Mutating a minibinder against a bacterial pyrophosphokinase

The starting design is a 94-residue minibinder that lays its second and third helices across a helix and neighbouring strands of its target, bacterial 2-amino-4-hydroxy-6-hydroxymethyldihydropteridine pyrophosphokinase. All structures and binding outcomes here are computer predictions, not measurements.

Target sequence: MVRAFIGIGSNVGDRQAQAERALTHLSQHPQIEILKISRWHETKAVCLPGETQPDFINGAVQIETALMPEALHRTLKQIELRMGREPRPKKWRPRLIDLDLLFYGDQIVETPALKIPHPHAHERLFVLEPLAEIAPDFVHPVLKKAVAKLYRDMLERPQ

Starting design: DDAARAMARRLIREFFRELARESGGGDGREFSTASVRRALFKLLMRLADEGSEDSYPSIRFLFRLLRAVREFRRRKERPSRSELLERFDAVARQ

In silico complex, binder last:
């Protein structure tokens, strides 16, 4: 069993309900156990000029799993696909749910299909804030800094 | 506190109502962990569909119950109603 961290985001419909449904789908997998769940945080959407999107809800989840990193990644993408299969008449669709594999123990994976640690986790407040809530002492296996330190460093950066 | 205990007791009662439905209405002397998990998943989905902030403590409690069922799965046990109640009451007291 390996400790892993998953980022969750939603900006369509009842965003909180979508995030909680994703947690239930995760927990249904026989080789996944949810250990910790952050609060949901509201984050402003970034849009091109002339476009609008609803704001995001973001959070983080600590799991324990027997799945290998590639199998876990595929499972997350299958959940996204299942939740996003509703028919939609619009030409443009915001993402219903995002499930990102952020960390898989202390492993470093670099393939065309999968990068662990997630290459942008350490530079995104919407990732670091919820991670710091549930795993402040987890050490980034590349940067050798705890999540709490990475979060504080981001807060202290000049604009 | 009193609100958290009242919530836990209510959710445990709702769980046993759902477990009865999952068991086909029989008297259910022993339950499969699959049936126990399905009852918990149905409650989790129902609370997620409500979408209120008041659902958060309830959803988190149900995930703690789901984790407690893992012990029965690992030991390949078929828990009785009283074993489930005792275990879930212990979770509620934490």
């Amino acid at each position: 069993m390996v400790r892993a961290f998953i980022g969750i985001g939603s900006n369509v419909g009842d965003r909180q309900a979508q995030a909680e449904r994703a947690l239930t789908h995760l927990s249904q997998h026989p080789q996944i156990e949810i250990l910790k769940i952050s609060r949901w945080h509201e984050t402003k959407a970034v849009c091109l000029p002339g476009e609008t999107q609803p704001d995001f809800i973001n959070g983080a989840v600590q799991i324990e799993t027997a799945l290998m990193p590639e199998a876990l990644h595929r499972t997350l993408k299958q959940i996204e696909l299942r939740m996003g299969r509703e028919p939609r008449p619009k030409k443009w669709r915001p993402r219903l749910i995002d499930l990102d594999l952020l960390f898989y123990g202390d492993q470093i994976v670099e393939t065309p299909a999968l990068k662990i640690p997630h290459p942008h986790a350490h530079e995104r407040l919407f990732v670091l804030e919820p991670l710091a809530e549930i795993a402040p002492d987890f050490v980034h296996p590349v940067l050798k800094k705890a999540v709490a330190k990475l979060y504080r460093d981001m807060l202290e950066r000049p604009q | 506190d009193d609100a958290a205990r009242a919530m836990a007791r209510r959710l445990i009662r709702e769980f046993f109502r759902e477990l009865a439905r999952e068991s086909g209405g029989g008297d259910g002397r022993e339950f499969s962990t699959a049936s126990v998990r399905r009852a918990l998943f149905k409650l989790l989905m129902r609370l997620a569909d409500e979408g209120s902030e008041d659902s958060y403590p309830s959803i988190r409690f149900l995930f703690r119950l789901l984790r407690a069922v893992r012990e029965f799965r690992r030991r390949k046990e078929r828990p009785s109603r009283s074993e489930l109640l005792e275990r879930f009451d212990a979770v509620a007291r934490q």

From the binder's second helix, Phe41, Met45 and Ala48 rest along the target helix, Asp49 forms a salt bridge with target Arg21, and Arg37 hydrogen-bonds to the backbone of target Ser27. From the third, Tyr56 meets target Trp40, Ile59 and Arg60 meet Glu20, Phe63 covers Leu23, Ile34 and Ile37, and Arg70 pairs with Glu33 and Glu64. Each round makes one binder mutation in the working design, the best so far, and is judged against it.

1. True or false: p.Arg67Lys is predicted to cost the binder some binding. False; predicted binding is retained. Either side chain at this third-helix position only grazes target Leu35, and the positive charge is preserved. Binder Arg73 gains a hydrogen bond to the backbone of target Pro30, without evident benefit. The working design is unchanged.

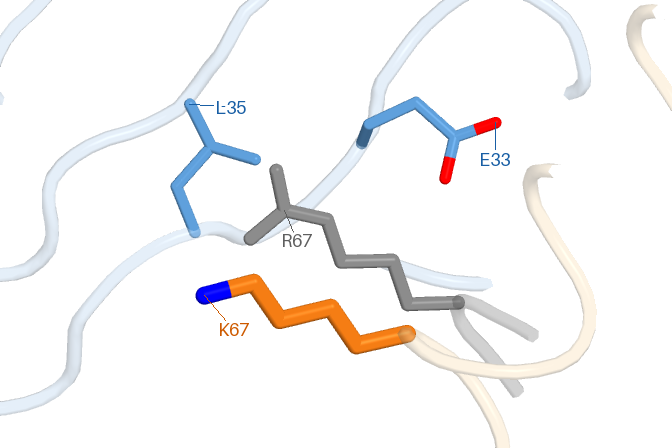
p.Arg67Lys near target Glu33 and Leu35, with the old side chain gray, the new one orange and target residues blue. In every panel, a dashed line is a polar contact in that particular model; the text counts only contacts that most of the models share.

2. Does p.Leu44Phe leave modelled binding better or worse? Far worse. Leu44, in the second helix, makes only slight contact with target Thr24, and with phenylalanine the binder has no reliable placement. A rigid aromatic ring may need more room than this spot offers. Leu44 stays.

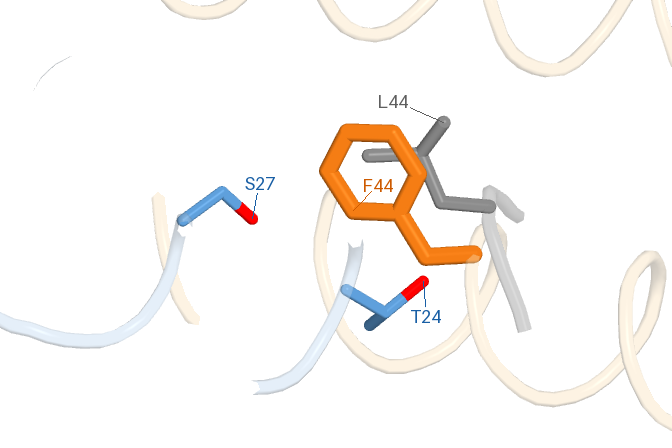
p.Leu44Phe near target Thr24 and Ser27.

3. Does p.Ser52Asn raise, lower or preserve predicted binding? It preserves it. Ser52, in the loop between the contacting helices, brushes target Gln16, while asparagine makes no consistent contact. The Arg73 bond to target Pro30 appears again. This loop position seems to contribute little, and the mutation is not kept.

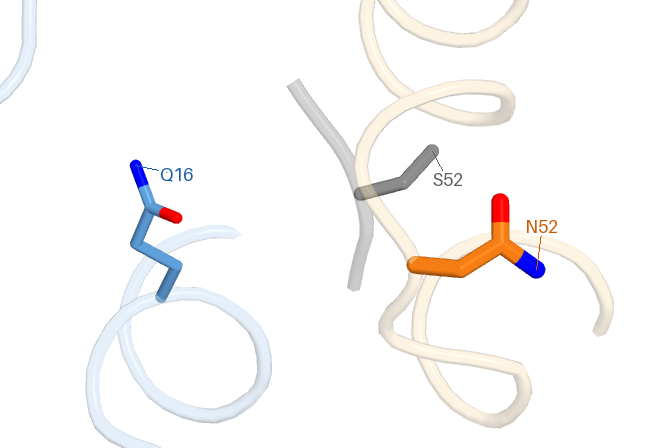
p.Ser52Asn near target Gln16.

4. Is the modelled interaction likely to be reinforced by p.Gly51Ala? No, it is likely left as is. Gly51, in the same loop, skims target Asp14, whereas alanine settles against Ala17 on the target helix. Neither this small nonpolar contact nor the recurring Arg73 bond makes a clear difference, so Gly51 remains.

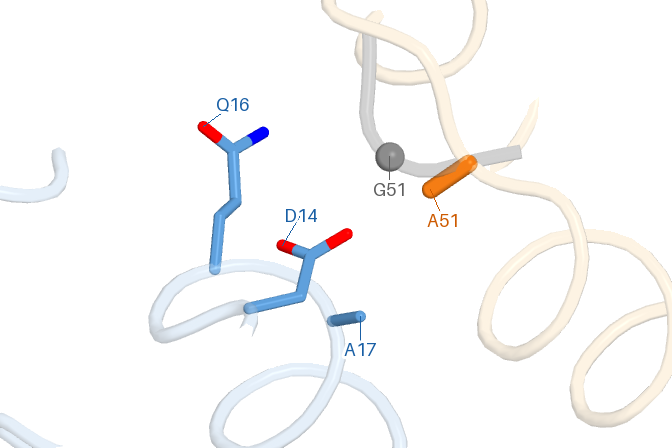
p.Gly51Ala near target Asp14, Gln16 and Ala17.

5. True or false: p.Met45Gln is expected to weaken binding. True; predicted binding is lost to a clear degree. Met45 lies against target Arg21 and Thr24 from the second helix, and the glutamine variant cannot be placed with confidence. Glutamine is similar in length but ends in a polar amide, which suggests that this patch favors a nonpolar partner. Met45 stays.

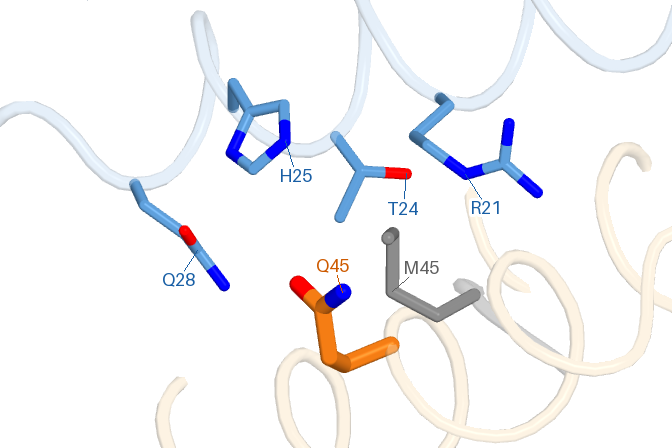
p.Met45Gln near target Arg21, Thr24, His25 and Gln28.

6. Is predicted binding better or worse with p.Glu53Ser? Neither; it looks about equal. Both residues sit in the loop at the fringe of target Gln16, and Arg73 again reaches the backbone of target Pro30. The negative charge here appears dispensable, but removing it gains nothing, so the mutation is dropped.

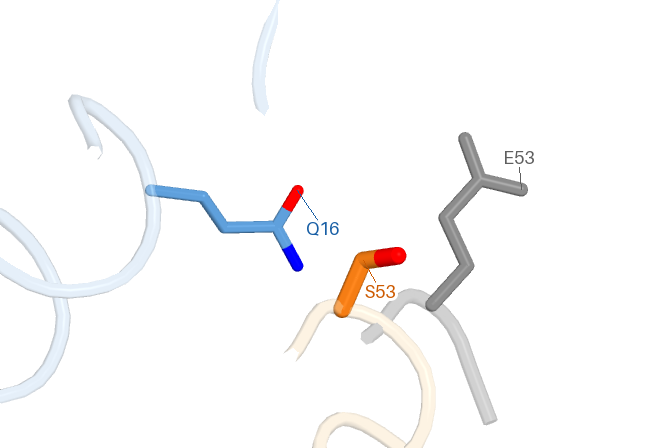
p.Glu53Ser near target Gln16.

7. Indicate whether p.Asp49Gln raises, lowers or preserves computed binding. It lowers it sharply. Asp49, in the second helix, forms the salt bridge with target Arg21, and with glutamine no dependable binding arrangement emerges. A neutral amide can hydrogen-bond but cannot balance arginine's charge, so this ion pair is probably an anchor. Asp49 stays.

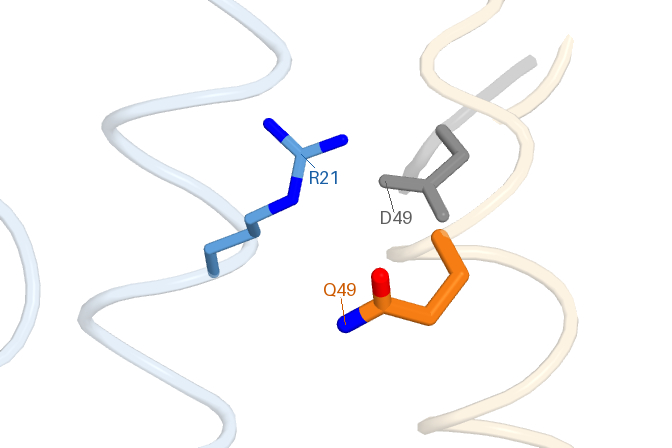
p.Asp49Gln near target Arg21.

8. Is p.Arg37Gln likely to strengthen the predicted interaction? No, it leaves it much the same. Arg37's hydrogen bond from the second helix to the backbone of target Ser27 disappears, and glutamine finds no lasting partner. Binder Arg70 also loses its salt bridge with target Glu64. Both links seem expendable here, but the working design keeps Arg37.

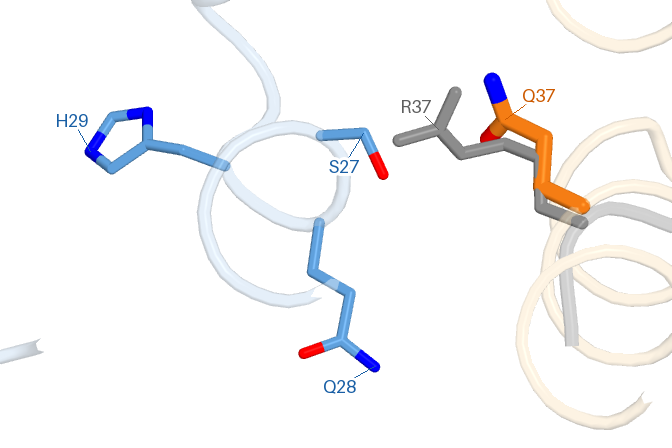
p.Arg37Gln near target Ser27, Gln28 and His29.

9. True or false: p.Phe63Met would reduce predicted binding. True, it falls. From the third helix, Phe63 covers target Leu23, Ile34 and Ile37, a hydrophobic patch where helix meets strands. The methionine variant's position is uncertain. Methionine is nonpolar too, so the broad, rigid shape of the ring probably matters. Phe63 stays.

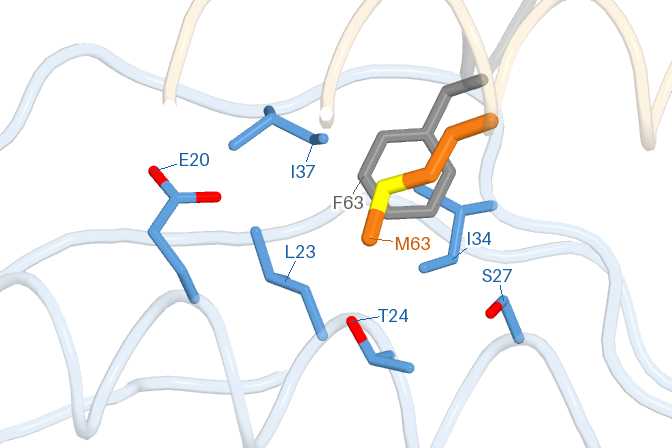
p.Phe63Met near target Leu23, Ile34 and Ile37.

10. Tell me whether p.Arg60Tyr makes modelled binding better or worse. Worse. Arg60, in the third helix, pairs with target Glu20 and leans against Ile37, while the tyrosine variant finds no convincing fit. Tyrosine lacks both the charge and the flexibility of arginine, and either loss could be responsible. Arg60 stays.

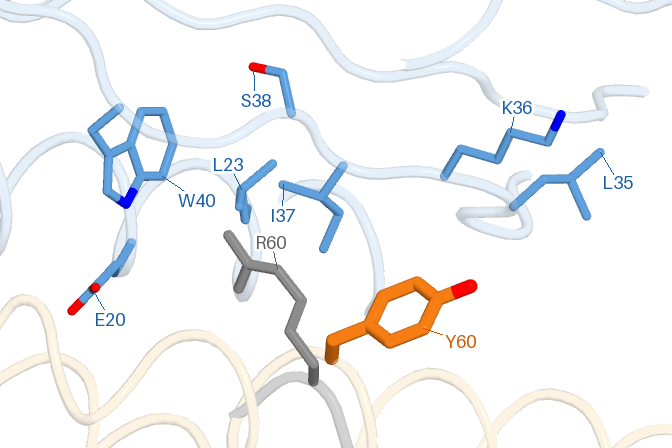
p.Arg60Tyr near target Glu20, Ile37 and Trp40.

11. Does p.Leu44Arg raise, lower or preserve expected binding? It lowers it greatly. Leucine's light touch on target Thr24 gives way to a complex that cannot be modelled reliably. Arginine and phenylalanine differ chemically but are both larger than leucine, which points to crowding, although burying a charge could add to the cost. The mutation is discarded.

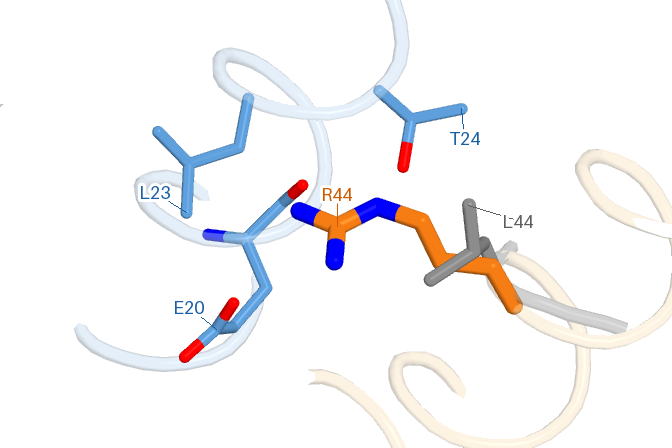
p.Leu44Arg, laid onto the earlier design's pose, near target Glu20, Leu23 and Thr24.

12. Is the computed interaction likely to be reinforced by p.Leu66Lys? No, it is likely left as is. Leu66, in the third helix, just reaches target Ser27, whereas lysine lies against it and hydrogen-bonds to its backbone. Binder Leu44 closes on target Thr24 and Arg73 bonds to Pro30, but Phe41 loses its hold on Ser27. The gains and loss may cancel, and Leu66 remains.

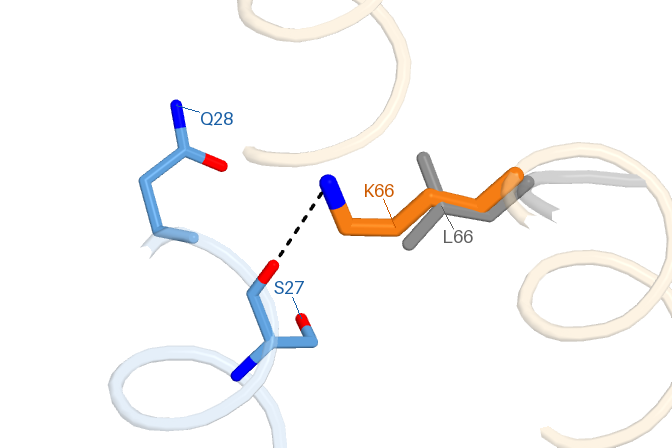
p.Leu66Lys near target Ser27 and Gln28.

13. True or false: p.Phe41Gly is predicted to cost binding. False; it gains predicted binding. Phe41 rests on target Ser27 and Gln28 from the second helix, while glycine only skims Thr24 and Gln28. However, binder Arg37 gains hydrogen bonds with target Gln28 and the backbone of His29, and Leu44 now presses against Thr24. Removing the ring plausibly lets the helices sit closer together. This variant becomes the working design.

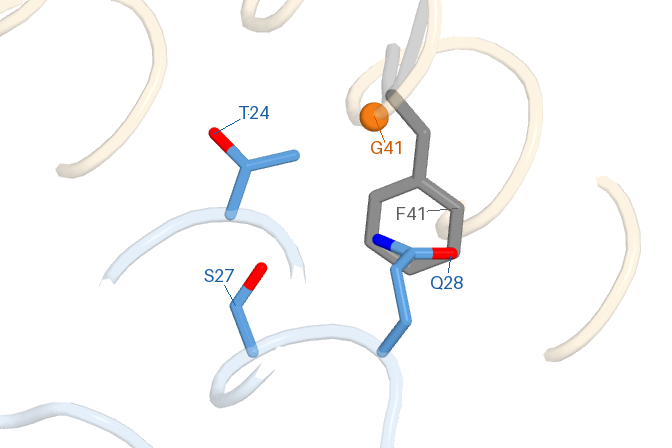
p.Phe41Gly near target Thr24, Ser27 and Gln28.

14. Does p.Arg73Tyr leave predicted binding better or worse? Much worse. In the current working design, Arg73 of the third helix forms a salt bridge with Glu33 on a target strand. With tyrosine, the binder has no trustworthy placement. A neutral ring probably suits this acidic edge poorly, and Arg73 stays.

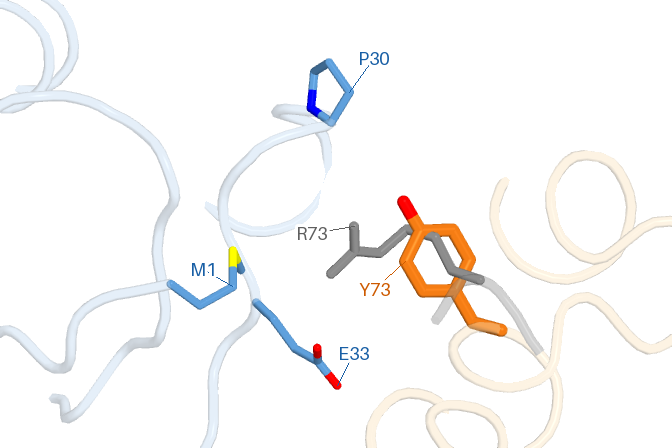
p.Arg73Tyr near target Met1, Pro30 and Glu33.

15. Does p.Arg60Tyr, now alongside Gly41, raise, lower or preserve modelled binding? It lowers it severely. Arg60 still pairs with target Glu20 in the working design, and tyrosine again leaves the docking uncertain. A loss in both backgrounds suggests a local mismatch of shape or charge. Arg60 is retained.

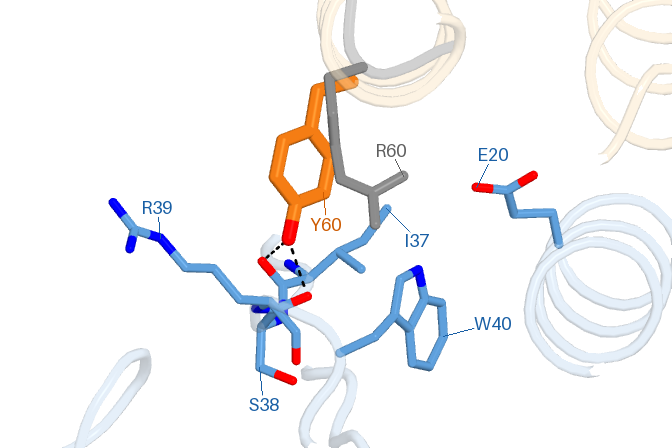
p.Arg60Tyr near target Glu20, Ile37, Ser38 and Trp40.

16. Is the predicted interaction likely to be reinforced by p.Arg74Glu? No, it is likely badly undermined. Arg74, in the third helix, forms a salt bridge with target Glu64, and the glutamate variant has no well-defined bound position. Beyond removing an attraction, reversing the charge probably brings repulsion from the target's acidic residues. Arg74 stays.

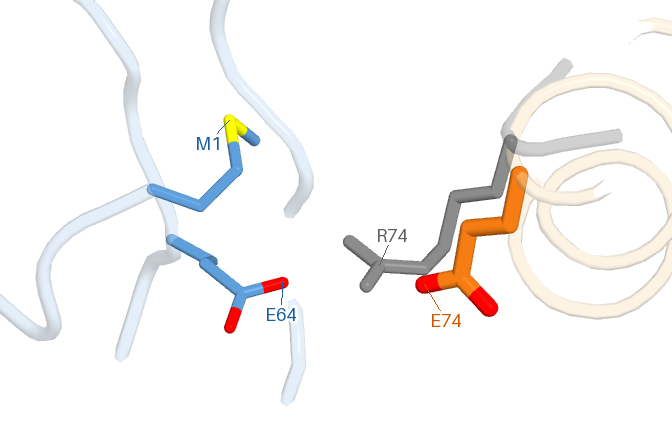
p.Arg74Glu near target Met1 and Glu64.

17. True or false: p.Leu44Ala is expected to cost binding. False; predicted binding improves greatly. Leucine presses against target Thr24, while alanine touches it lightly. Binder Arg37 trades its bonds to the backbone of target Ser27 and His29 for close contact with Gln28 and Pro30, and binder Tyr56 comes against Glu20. Arg74 loses its bridge to target Glu64, so that pair is not essential. With both larger replacements faring badly, the likely lesson is that a small residue here lets the helix seat better. Ala44 joins Gly41 in the working design.

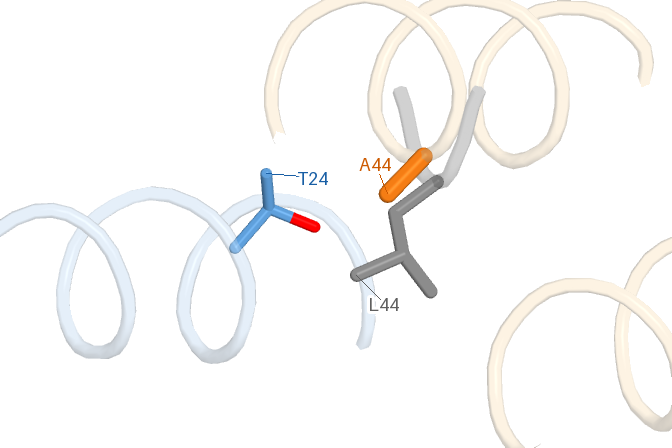
p.Leu44Ala near target Thr24.

18. Is modelled binding better or worse with p.Tyr56Leu? Better. Tyr56, early in the third helix, by now lies against target Gln16 and Glu20, whereas leucine nestles against Trp40 in a target loop. Binder Ser55 gains hydrogen bonds to Gln16 and Glu20, and Arg60 bonds to the backbone of target Ile37. The Arg60 bridge to Glu20, the Arg70 bridge to Glu64 and Phe63's contact with Thr24 are lost. Leucine plausibly suits the tryptophan ring while freeing the polar residues for serine. The mutation is kept.

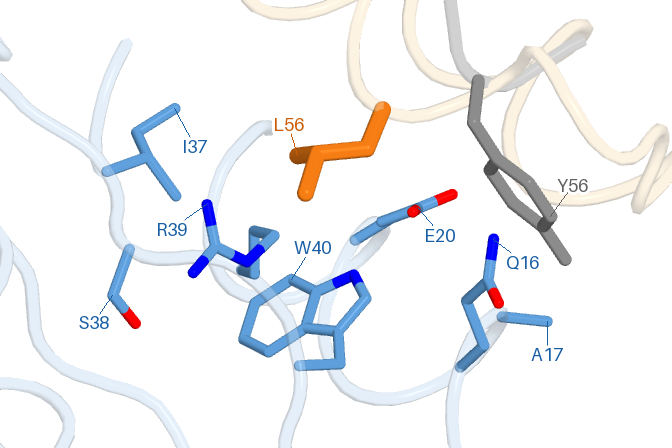
p.Tyr56Leu near target Gln16, Glu20, Ile37 and Trp40.

The best design overall carries p.Phe41Gly, p.Leu44Ala and p.Tyr56Leu. It is predicted to bind far better than the start, with a confidently modelled interface.

Final design: DDAARAMARRLIREFFRELARESGGGDGREFSTASVRRALGKLAMRLADEGSEDSLPSIRFLFRLLRAVREFRRRKERPSRSELLERFDAVARQ

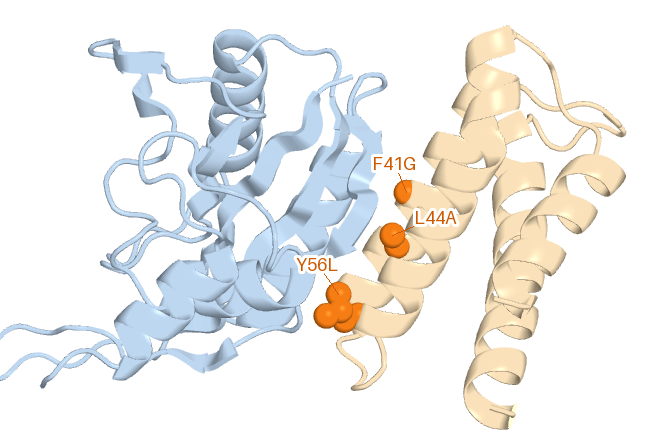
The whole final complex, with the target pale blue, the binder pale orange and side chains that differ from the start as orange spheres.

Along the target helix, the predictions favor a close fit: small residues at binder positions 41 and 44, nonpolar Met45 over target Arg21, Thr24 and His25, and negatively charged Asp49 opposite Arg21. Binder Ala48 and Ile59 lie against target Glu20, and Arg37 holds Gln28, although glutamine could replace that arginine in the starting design.

From the third helix, they favor aromatic Phe63 on target Leu23, Ile34 and Ile37, and leucine at 56 against Trp40, with Ser55 hydrogen-bonding to Gln16 and Glu20. Arginine is preferred to tyrosine at 60, where it ends up bonding to the backbone of target Ile37 and Ser38. Positive charge appears to suit target Glu33 and Glu64, though their partners shift, and binder Arg67 pairs with both in the final design.

The mutations tried in the loop at binder positions 51 to 53 make little predicted difference. The predictions argue against bulk at 44, glutamine at 45 or 49, methionine at 63, tyrosine at 60 or 73, and negative charge at 74.